The target is an archaeal transcription regulator AsnC/Lrp ligand binding domain-containing protein.

Target sequence: MMPVIAFVLVRTVPGTSHELIASRKIKGVKMAHSVFGRYDAVLVLAAKDLEELSKTIYEVVEKHPNVVHTETLIAMPYPPREVKQPLEKPHTVISFHCPSCHHLVEQGSTICPFCGYVFQ

Starting minibinder: SEEELEAFVEMAREAMEELREKLQARLLKEGGSEEDLRALEEAMEAMTEAFRELIEEFLADEEEEEEDHD

Predicted structure:
């Protein structure tokens, strides 16, 4: 079946975004690139499921202590679980803080990609 | 199915465009230079290439597993 693919926008301590290129060594990280010179990076992740995706993101955050913030856009072929409004555009996801680990998580996720907390 | 793949590709393309818009908005807010704009374009191109390679790798794996099919 198709892998779960995610695009992660990373904000770092100024001048440290190049450190994220080393995250390419982490299984599941297919691309890492600095986007604002020394301040931000973007990652492309692939995993077989959301649980594996969350472990990969957690490892990136853990191995790169200069990461300040992440936003994750997950490419999924079905609508988010908790979207109440009719979709007028392709899946736009609103982030929220995971109640367990407090990382920002996209609304519609069933599992926190950072700690594996299952949302109800 | 090939229709499901095309839908997935389109959704991923739209997600990449949304990410590009977020990065561009932050770049403008923080007074980004032409070097920063070039880096953004290079990152978007690298992202698209990485996605294409993932899809090709997935398709190659599917064909290998179907080798024994009828």
């Amino acid at each position: 079946m198709m892998p779960v693919i995610a695009f992660v926008l990373v904000r770092t301590v100024p001048g440290t975004s190049h450190e994220l290129i080393a995250s390419r060594k982490i299984k599941g990280v297919k691309m890492a690139h600095s986007v604002f010179g020394r301040y931000d990076a973007v990652l492309v992740l692939a995993a077989k499921d959301l649980e594996e995706l969350s472990k990969t993101i957690y490892e990136v955050v853990e191995k790169h202590p200069n990461v300040v913030h992440t936003e994750t856009l997950i490419a999924m072929p079905y609508p988010p679980r908790e979207v109440k409004q009719p979709l007028e555009k392709p899946h736009t996801v609103i982030s929220f803080h995971c109640p367990s680990c407090h990382h920002l998580v996209e609304q519609g996720s069933t599992i926190c990609p950072f700690c594996g907390y299952v949302f109800q | 199915s090939e229709e499901e793949l095309e839908a997935f590709v389109e959704m991923a393309r739209e997600a990449m465009e949304e990410l590009r818009e977020k990065l561009q908005a932050r770049l403008l807010k923080e007074g980004g230079s032409e070097e920063d704009l070039r880096a953004l374009e290079e990152a978007m191109e690298a992202m698209t290439e990485a996605f294409r390679e993932l899809i090709e790798e997935f398709l190659a794996d599917e064909e290998e597993e179907e080798e024994d099919h009828d």

All structures and binding changes described here come from a model's prediction of each variant's interface, and none is measured.

## Round 1: L5W + A43S

L5W + A43S is predicted to be harmless, but brings no gain. On the binder's first helix, the larger W5 keeps leucine's contact with the target's M2 and also reaches P3. On the second helix, S43 trades alanine's packing against the target's H33 and V35 for a hydrogen bond to H33. The edits are not kept, and the starting design remains the parent sequence.

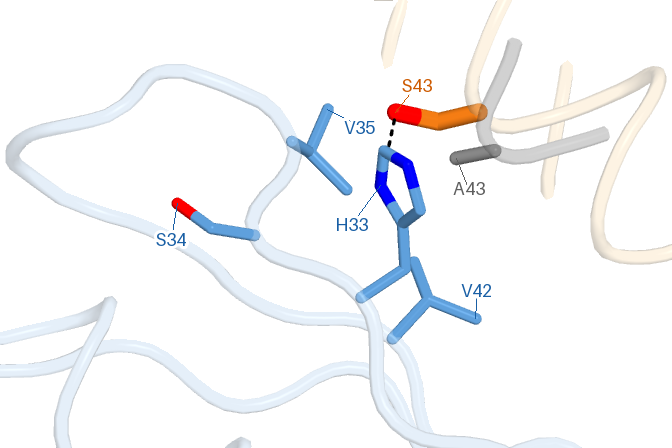
A43S beside the target's H33, S34, V35 and V42, with the old side chain in gray, the new one in orange and target residues in blue. The close-ups each come from a single predicted structure, whose polar contacts are dashed; some don't hold up in repeat predictions, and the text doesn't count them.

## Round 2: F8L + A43Y + E62Y

F8L + A43Y + E62Y is expected to hurt. The model cannot place this variant reliably, so only the old contacts offer clues. The binder's F8 spans the target's M2, I5, A75 and P77, a patch that leucine may not cover, and tyrosine may crowd the space A43 occupies. E62 only grazes the target's M1.

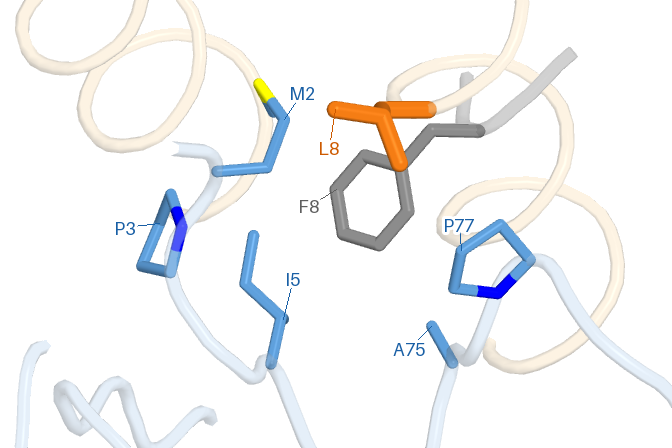
F8L, overlaid on the parent's pose, near the target's M2, P3, I5, A75 and P77.

## Round 3: L23W + L54N + F58I

With L23W + L54N + F58I, the design is expected to be a weaker binder. Its position on the target becomes uncertain. Tryptophan may be too bulky where L23 meets the target's L9, V35 and F36. The other edits put a polar amide beside the target's I5 and A46 and remove a ring from its M1, M2 and P3.

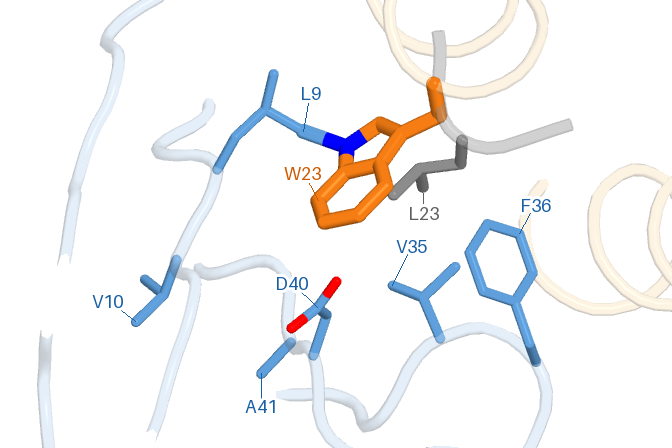
L23W among the target's L9, V10, V35, F36, D40 and A41.

## Round 4: D36Y + E42Q

D36Y + E42Q gives a predicted loss. In the parent sequence, D36 rests against the target's F36 and E42 brushes its H33. Tyrosine could in principle stack on that phenylalanine, but no dependable complex emerges, and the old contacts do not explain why.

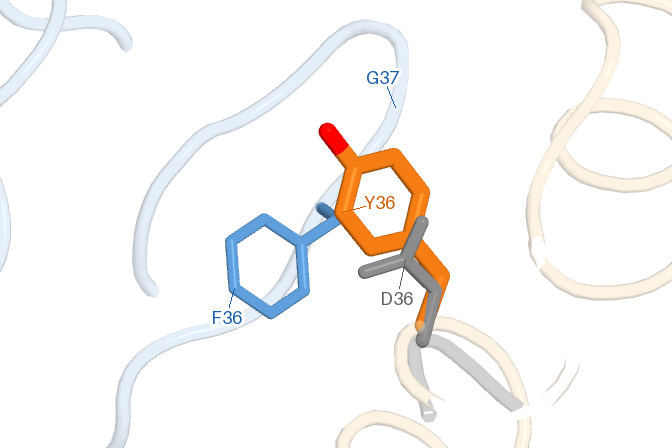
D36Y next to the target's F36 and G37.

## Round 5: L23F + R26M + A39I

L23F + R26M + A39I makes the design less likely to bind, by the model. Methionine removes the binder's R26 from beside the target's like-charged R11, but also gives up a salt bridge to its D40. Meanwhile, positions 23 and 39 both grow near the target's V35. Crowding is possible, though the predicted arrangement is too uncertain to show it.

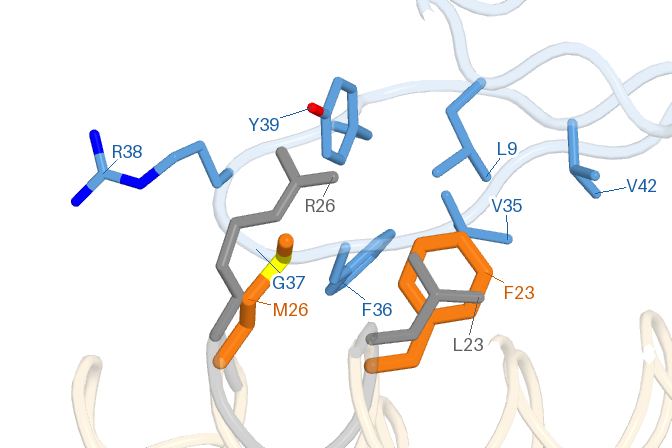
L23F and R26M with the target's L9, V42 and the loop from V35 to Y39.

## Round 6: E14W + L54T

E14W + L54T is expected to help. E14 has no consistent partner, whereas W14 lies against the target's H102. The smaller T54 keeps leucine's contact with the target's I5 but leaves K30 and A46, and the binder's E57 now forms a salt bridge with K30. The new ring contact or the new charge pair could account for the gain. Both edits enter the parent sequence.

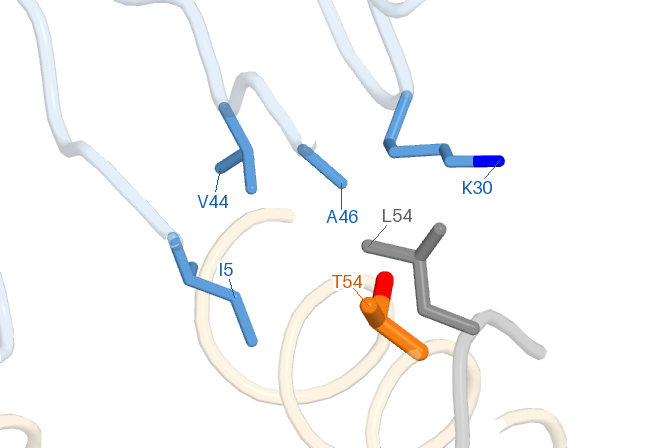
L54T facing the target's I5, K30, V44 and A46.

## Round 7: K22W + L27F + F58D

A large predicted loss follows K22W + L27F + F58D. Tryptophan cannot keep K22's salt bridge to the target's E71, and phenylalanine adds bulk where L27 meets the target's F36. Aspartate puts a charge where F58 covers the target's nonpolar first residues. With no reliable placement, any of these could be responsible.

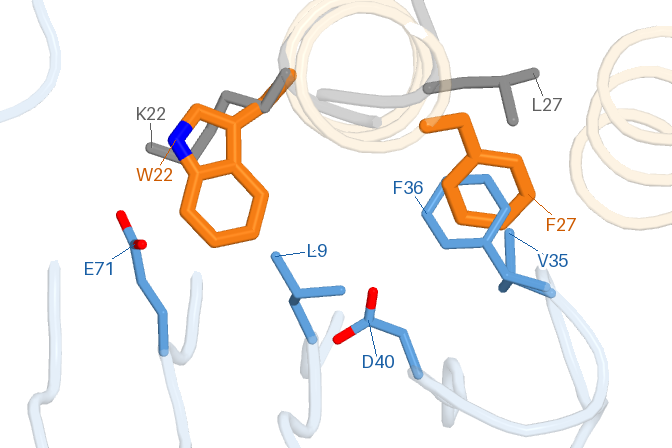
K22W and L27F, superimposed on the parent's pose, with the target's L9, V35, F36, D40 and E71.

## Round 8: E4P + A12L

E4P + A12L is predicted to be very harmful, and the model no longer settles on a binding mode. E4 hardly reaches the target's M2, but proline lacks a backbone NH and could disturb the start of the first helix. A12 sits against the target's F7, where leucine may be a poor fit.

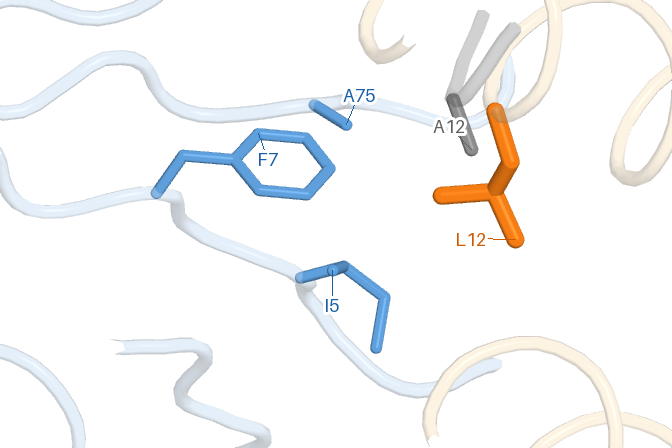
A12L near the target's I5, F7 and A75.

## Round 9: A12V + A50V

A12V + A50V is expected to make a weaker binder. Both valines keep alanine's contacts and add to them: V12 reaches the target's A75, and V50 its K30. However, the binder's F8 loses A75, T54 loses I5, and R26 switches its salt bridge from the target's D40 to E71. The added bulk may displace neighbors, and valine also suits a helix less well than alanine does.

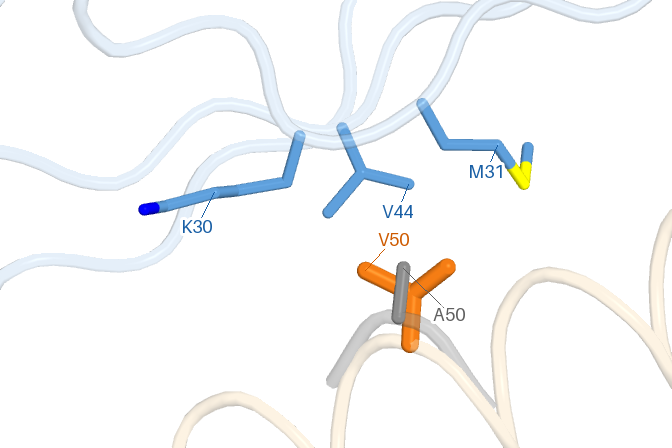
A50V against the target's K30, M31 and V44.

## Round 10: A12L + A15S

A12L + A15S comes out as a predicted loss. L12 leaves the target's F7 for I5 and A75, while S15 stays on F7 and adds hydrogen bonds to the target's H97. The binder's F8 again loses A75, and L23 loses the target's V35. As with valine, a larger residue at position 12 seems to compete with F8.

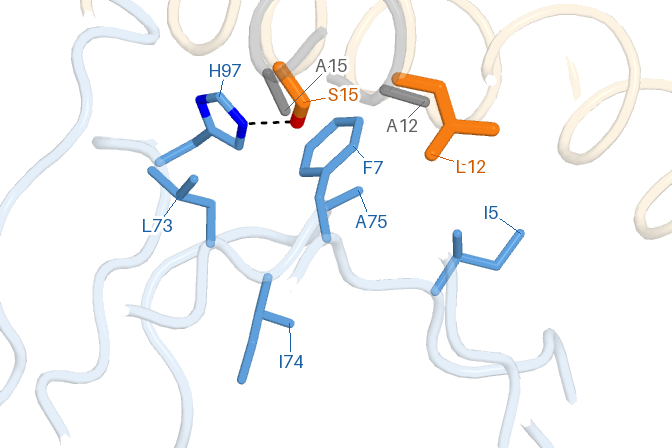
A15S and A12L with the target's I5, F7, L73, I74, A75 and H97.

## Round 11: L40F + T54L + F58Y

L40F + T54L + F58Y is expected to make a stronger binder. The binder's L40 only skims the target's V35, but F40 lies against V35 and F36 and makes a backbone hydrogen bond with V35. Restoring L54 recovers the target's K30 and A46, although E57's salt bridge goes. Y58 keeps phenylalanine's contacts with the target's M1, M2 and P3.

Fuller nonpolar coverage plausibly explains the gain, though no edit is isolated. All three join W14 in the parent sequence.

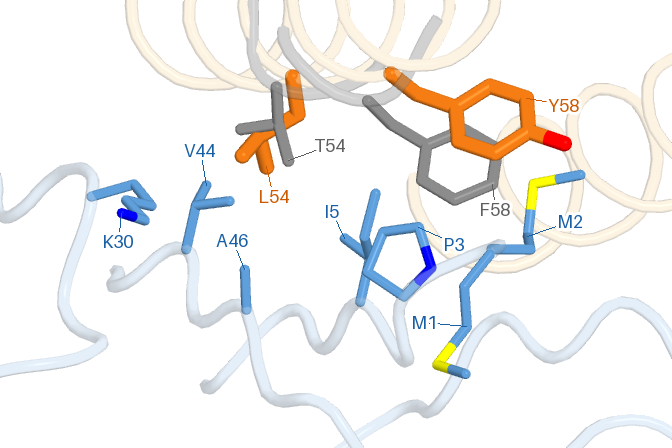
T54L and F58Y beside the target's M1, M2, P3, I5, K30, V44 and A46.

## Round 12: M16N + L27I + E42L

After M16N + L27I + E42L, the design is much less likely to bind, by the model. Asparagine replaces a nonpolar contact with the target's F7, and isoleucine reshapes the side chain on its F36. E42 has little contact to lose. The variant's placement is unreliable, so the cause stays open.

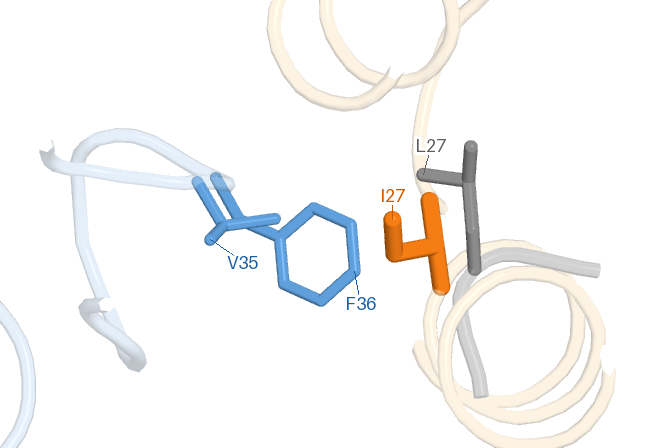
L27I, set onto the parent's pose, by the target's V35 and F36.

## Round 13: A12E + A15R + L54I

A12E + A15R + L54I is expected to hurt badly, and yields no trustworthy complex. Both alanines face the target's F7, and A15 also meets its L73. Burying charges on this nonpolar strand surface would cost them their contact with water. I54 is the more conservative edit, though it branches differently beside the target's I5 and A46.

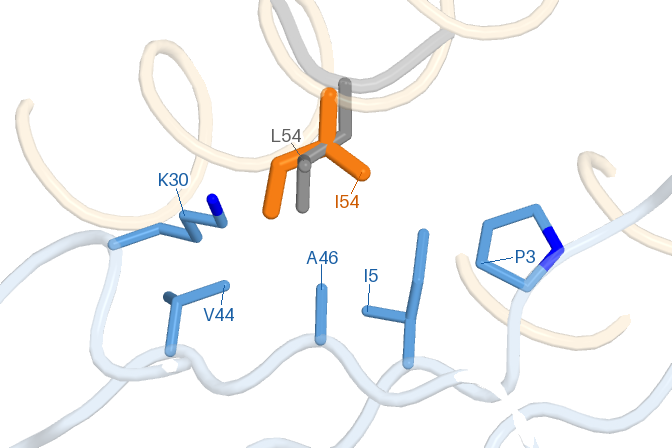
L54I, overlaid on the parent's pose, with the target's P3, I5, K30, V44 and A46.

## Round 14: F8L + M16L + E18V

F8L + M16L + E18V brings a steep predicted loss, with no clear docking position. The ring of F8 now spans the target's M2, I5, A75, M76 and P77. The binder's M16 meets F7, and E18 meets L73 and H97. Each replacement has a shorter reach, so these contacts may be lost despite the nonpolar chemistry.

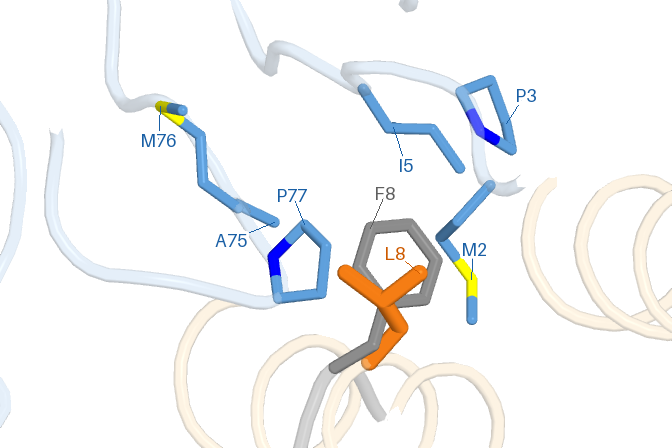
F8L, superimposed on the parent's pose, among the target's M2, P3, I5, A75, M76 and P77.

## Round 15: M11L + L23F + R26Q

M11L + L23F + R26Q is predicted to be strongly harmful. Leucine shortens the side chain touching the target's H97, and glutamine removes both R26's repulsion from the target's R11 and its salt bridge to D40. As before, a design with a ring at position 23 cannot be placed reliably, hinting that the site by the target's L9, V35 and F36 prefers leucine.

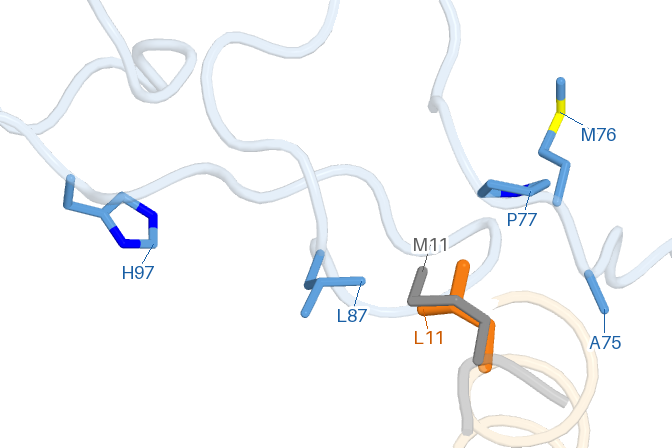
M11L near the target's A75, M76, P77, L87 and H97.

## Round 16: A15L + R26E + A39M

With A15L + R26E + A39M, the design is expected to be a much stronger binder. L15 extends alanine's contacts with the target's F7 and L73 to I5, A6 and A75. Where R26 sat near the like-charged R11, E26 runs along the target's loop from F36 to Y39, forming a salt bridge with R38 and a hydrogen bond to its backbone. M39 rests on the target's S34, V35 and F36, a stretch that alanine hardly reached.

The binder also shifts, moving M11 from the target's H97 to I5. Fuller packing and better-matched charge may both contribute. All three edits pass into the parent sequence.

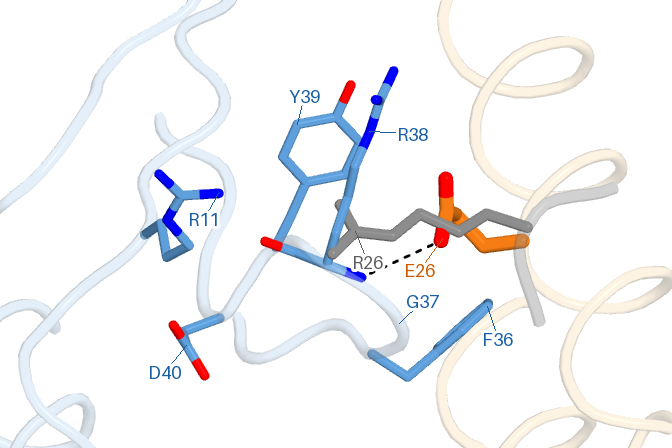
R26E with the target's R11 and the loop from F36 to D40.

## Round 17: L23H + L27S + M39V

L23H + L27S + M39V results in a large predicted loss. All three original side chains touch the target's F36, and L23 and M39 also cover its V35. Two polar replacements and a shorter one probably strip this loop of its nonpolar cover, though the model offers no firm structure to confirm it.

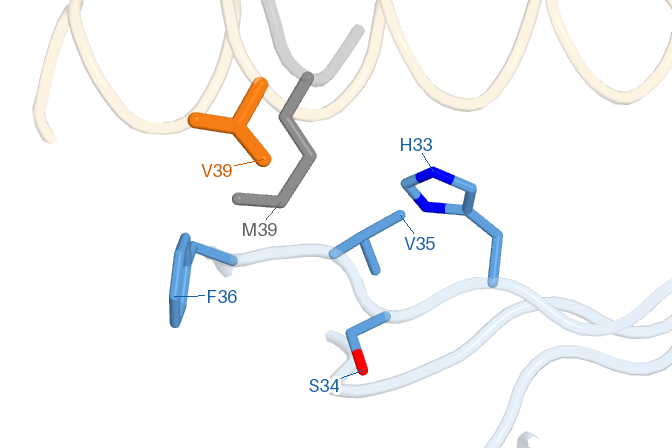
M39V alongside the target's H33, S34, V35 and F36.

## Round 18: E4F + L15V + Y58L

E4F + L15V + Y58L is expected to hurt severely. V15 keeps the target's F7, L73 and A75 but no longer reaches I5 or A6. L58 lets go of the target's M2 and only grazes P3. F4 finds the target's P77, where E4 had little contact at all. The binder shifts, with F8 losing the target's M2 and M11 losing I5, which suggests a weakened hold on the start of the target chain.

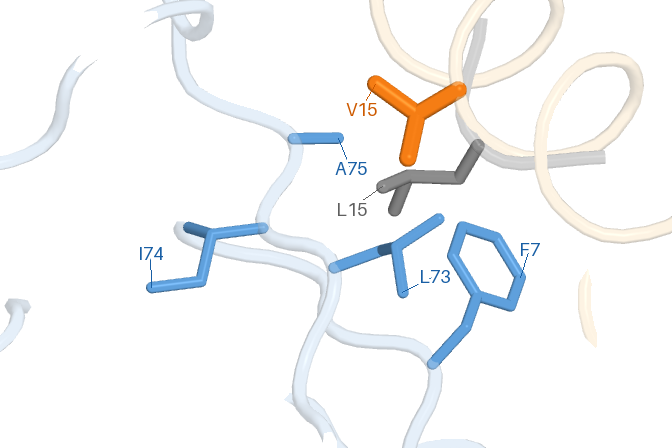
L15V, with the old binder laid onto the new pose, near the target's F7, L73, I74 and A75.

## Round 19: F8Y + M39L + E42Y

F8Y + M39L + E42Y leaves the design far less likely to bind, by the model. Y8 brings a hydroxyl to the target's nonpolar M2, P3 and I5. L39 may lack methionine's reach along the target's S34 to F36, and Y42 adds bulk near its H33. The pose is too doubtful to tell which matters.

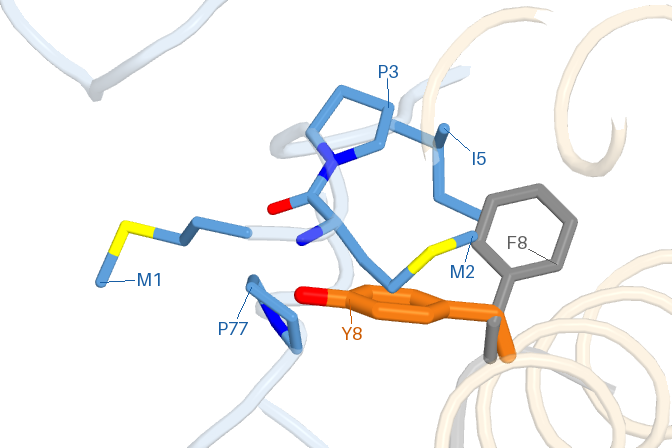
F8Y, placed on the parent's pose, with the target's M1, M2, P3, I5 and P77.

## The resulting design

The best design comes from round 16 and differs from the start by E14W + A15L + R26E + A39M + L40F + F58Y. It is expected to be a much stronger binder than the starting design, and the model is confident in its interface.

Final sequence: SEEELEAFVEMARWLMEELREKLQAELLKEGGSEEDLRMFEEAMEAMTEAFRELIEEYLADEEEEEEDHD

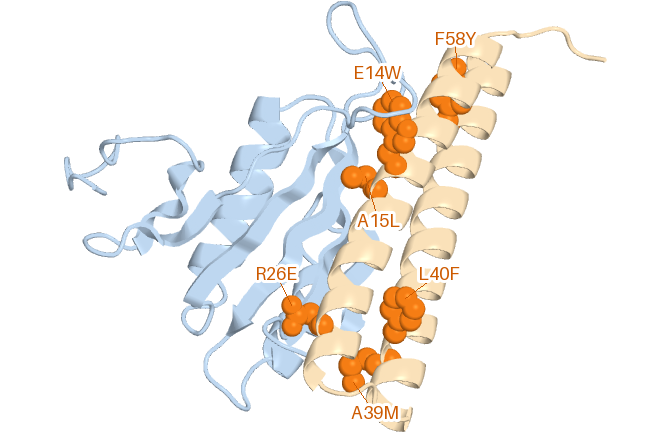
The whole final complex, with the target in pale blue, the binder in pale orange and side chains that differ from the start as orange spheres.

## What this target wants

The predictions favor broad nonpolar coverage of the target's strands around I5, F7, L9, V44, L73 and A75. The binder supplies this with M11, L15 and L19 on its first helix and M47, F51 and L54 on its second. Position 54 has some latitude, since threonine also appears in an improved design. Near the target's M2, the favored designs keep phenylalanine at position 8 and an aromatic ring at 58.

At the target's V35 and F36, the model prefers a nonpolar cluster of the binder's L23, L27, M39 and F40. Beside it, glutamate at position 26 complements the target's R38.

The predictions argue against enlarging the binder's A12, putting charges at 12, 15 or 58, introducing rings at 23, and making 23 or 27 polar. Even modest swaps at 8 and 39 appear in designs with predicted losses. Because the edits come in groups, these preferences are inferences, firmest where several variants agree.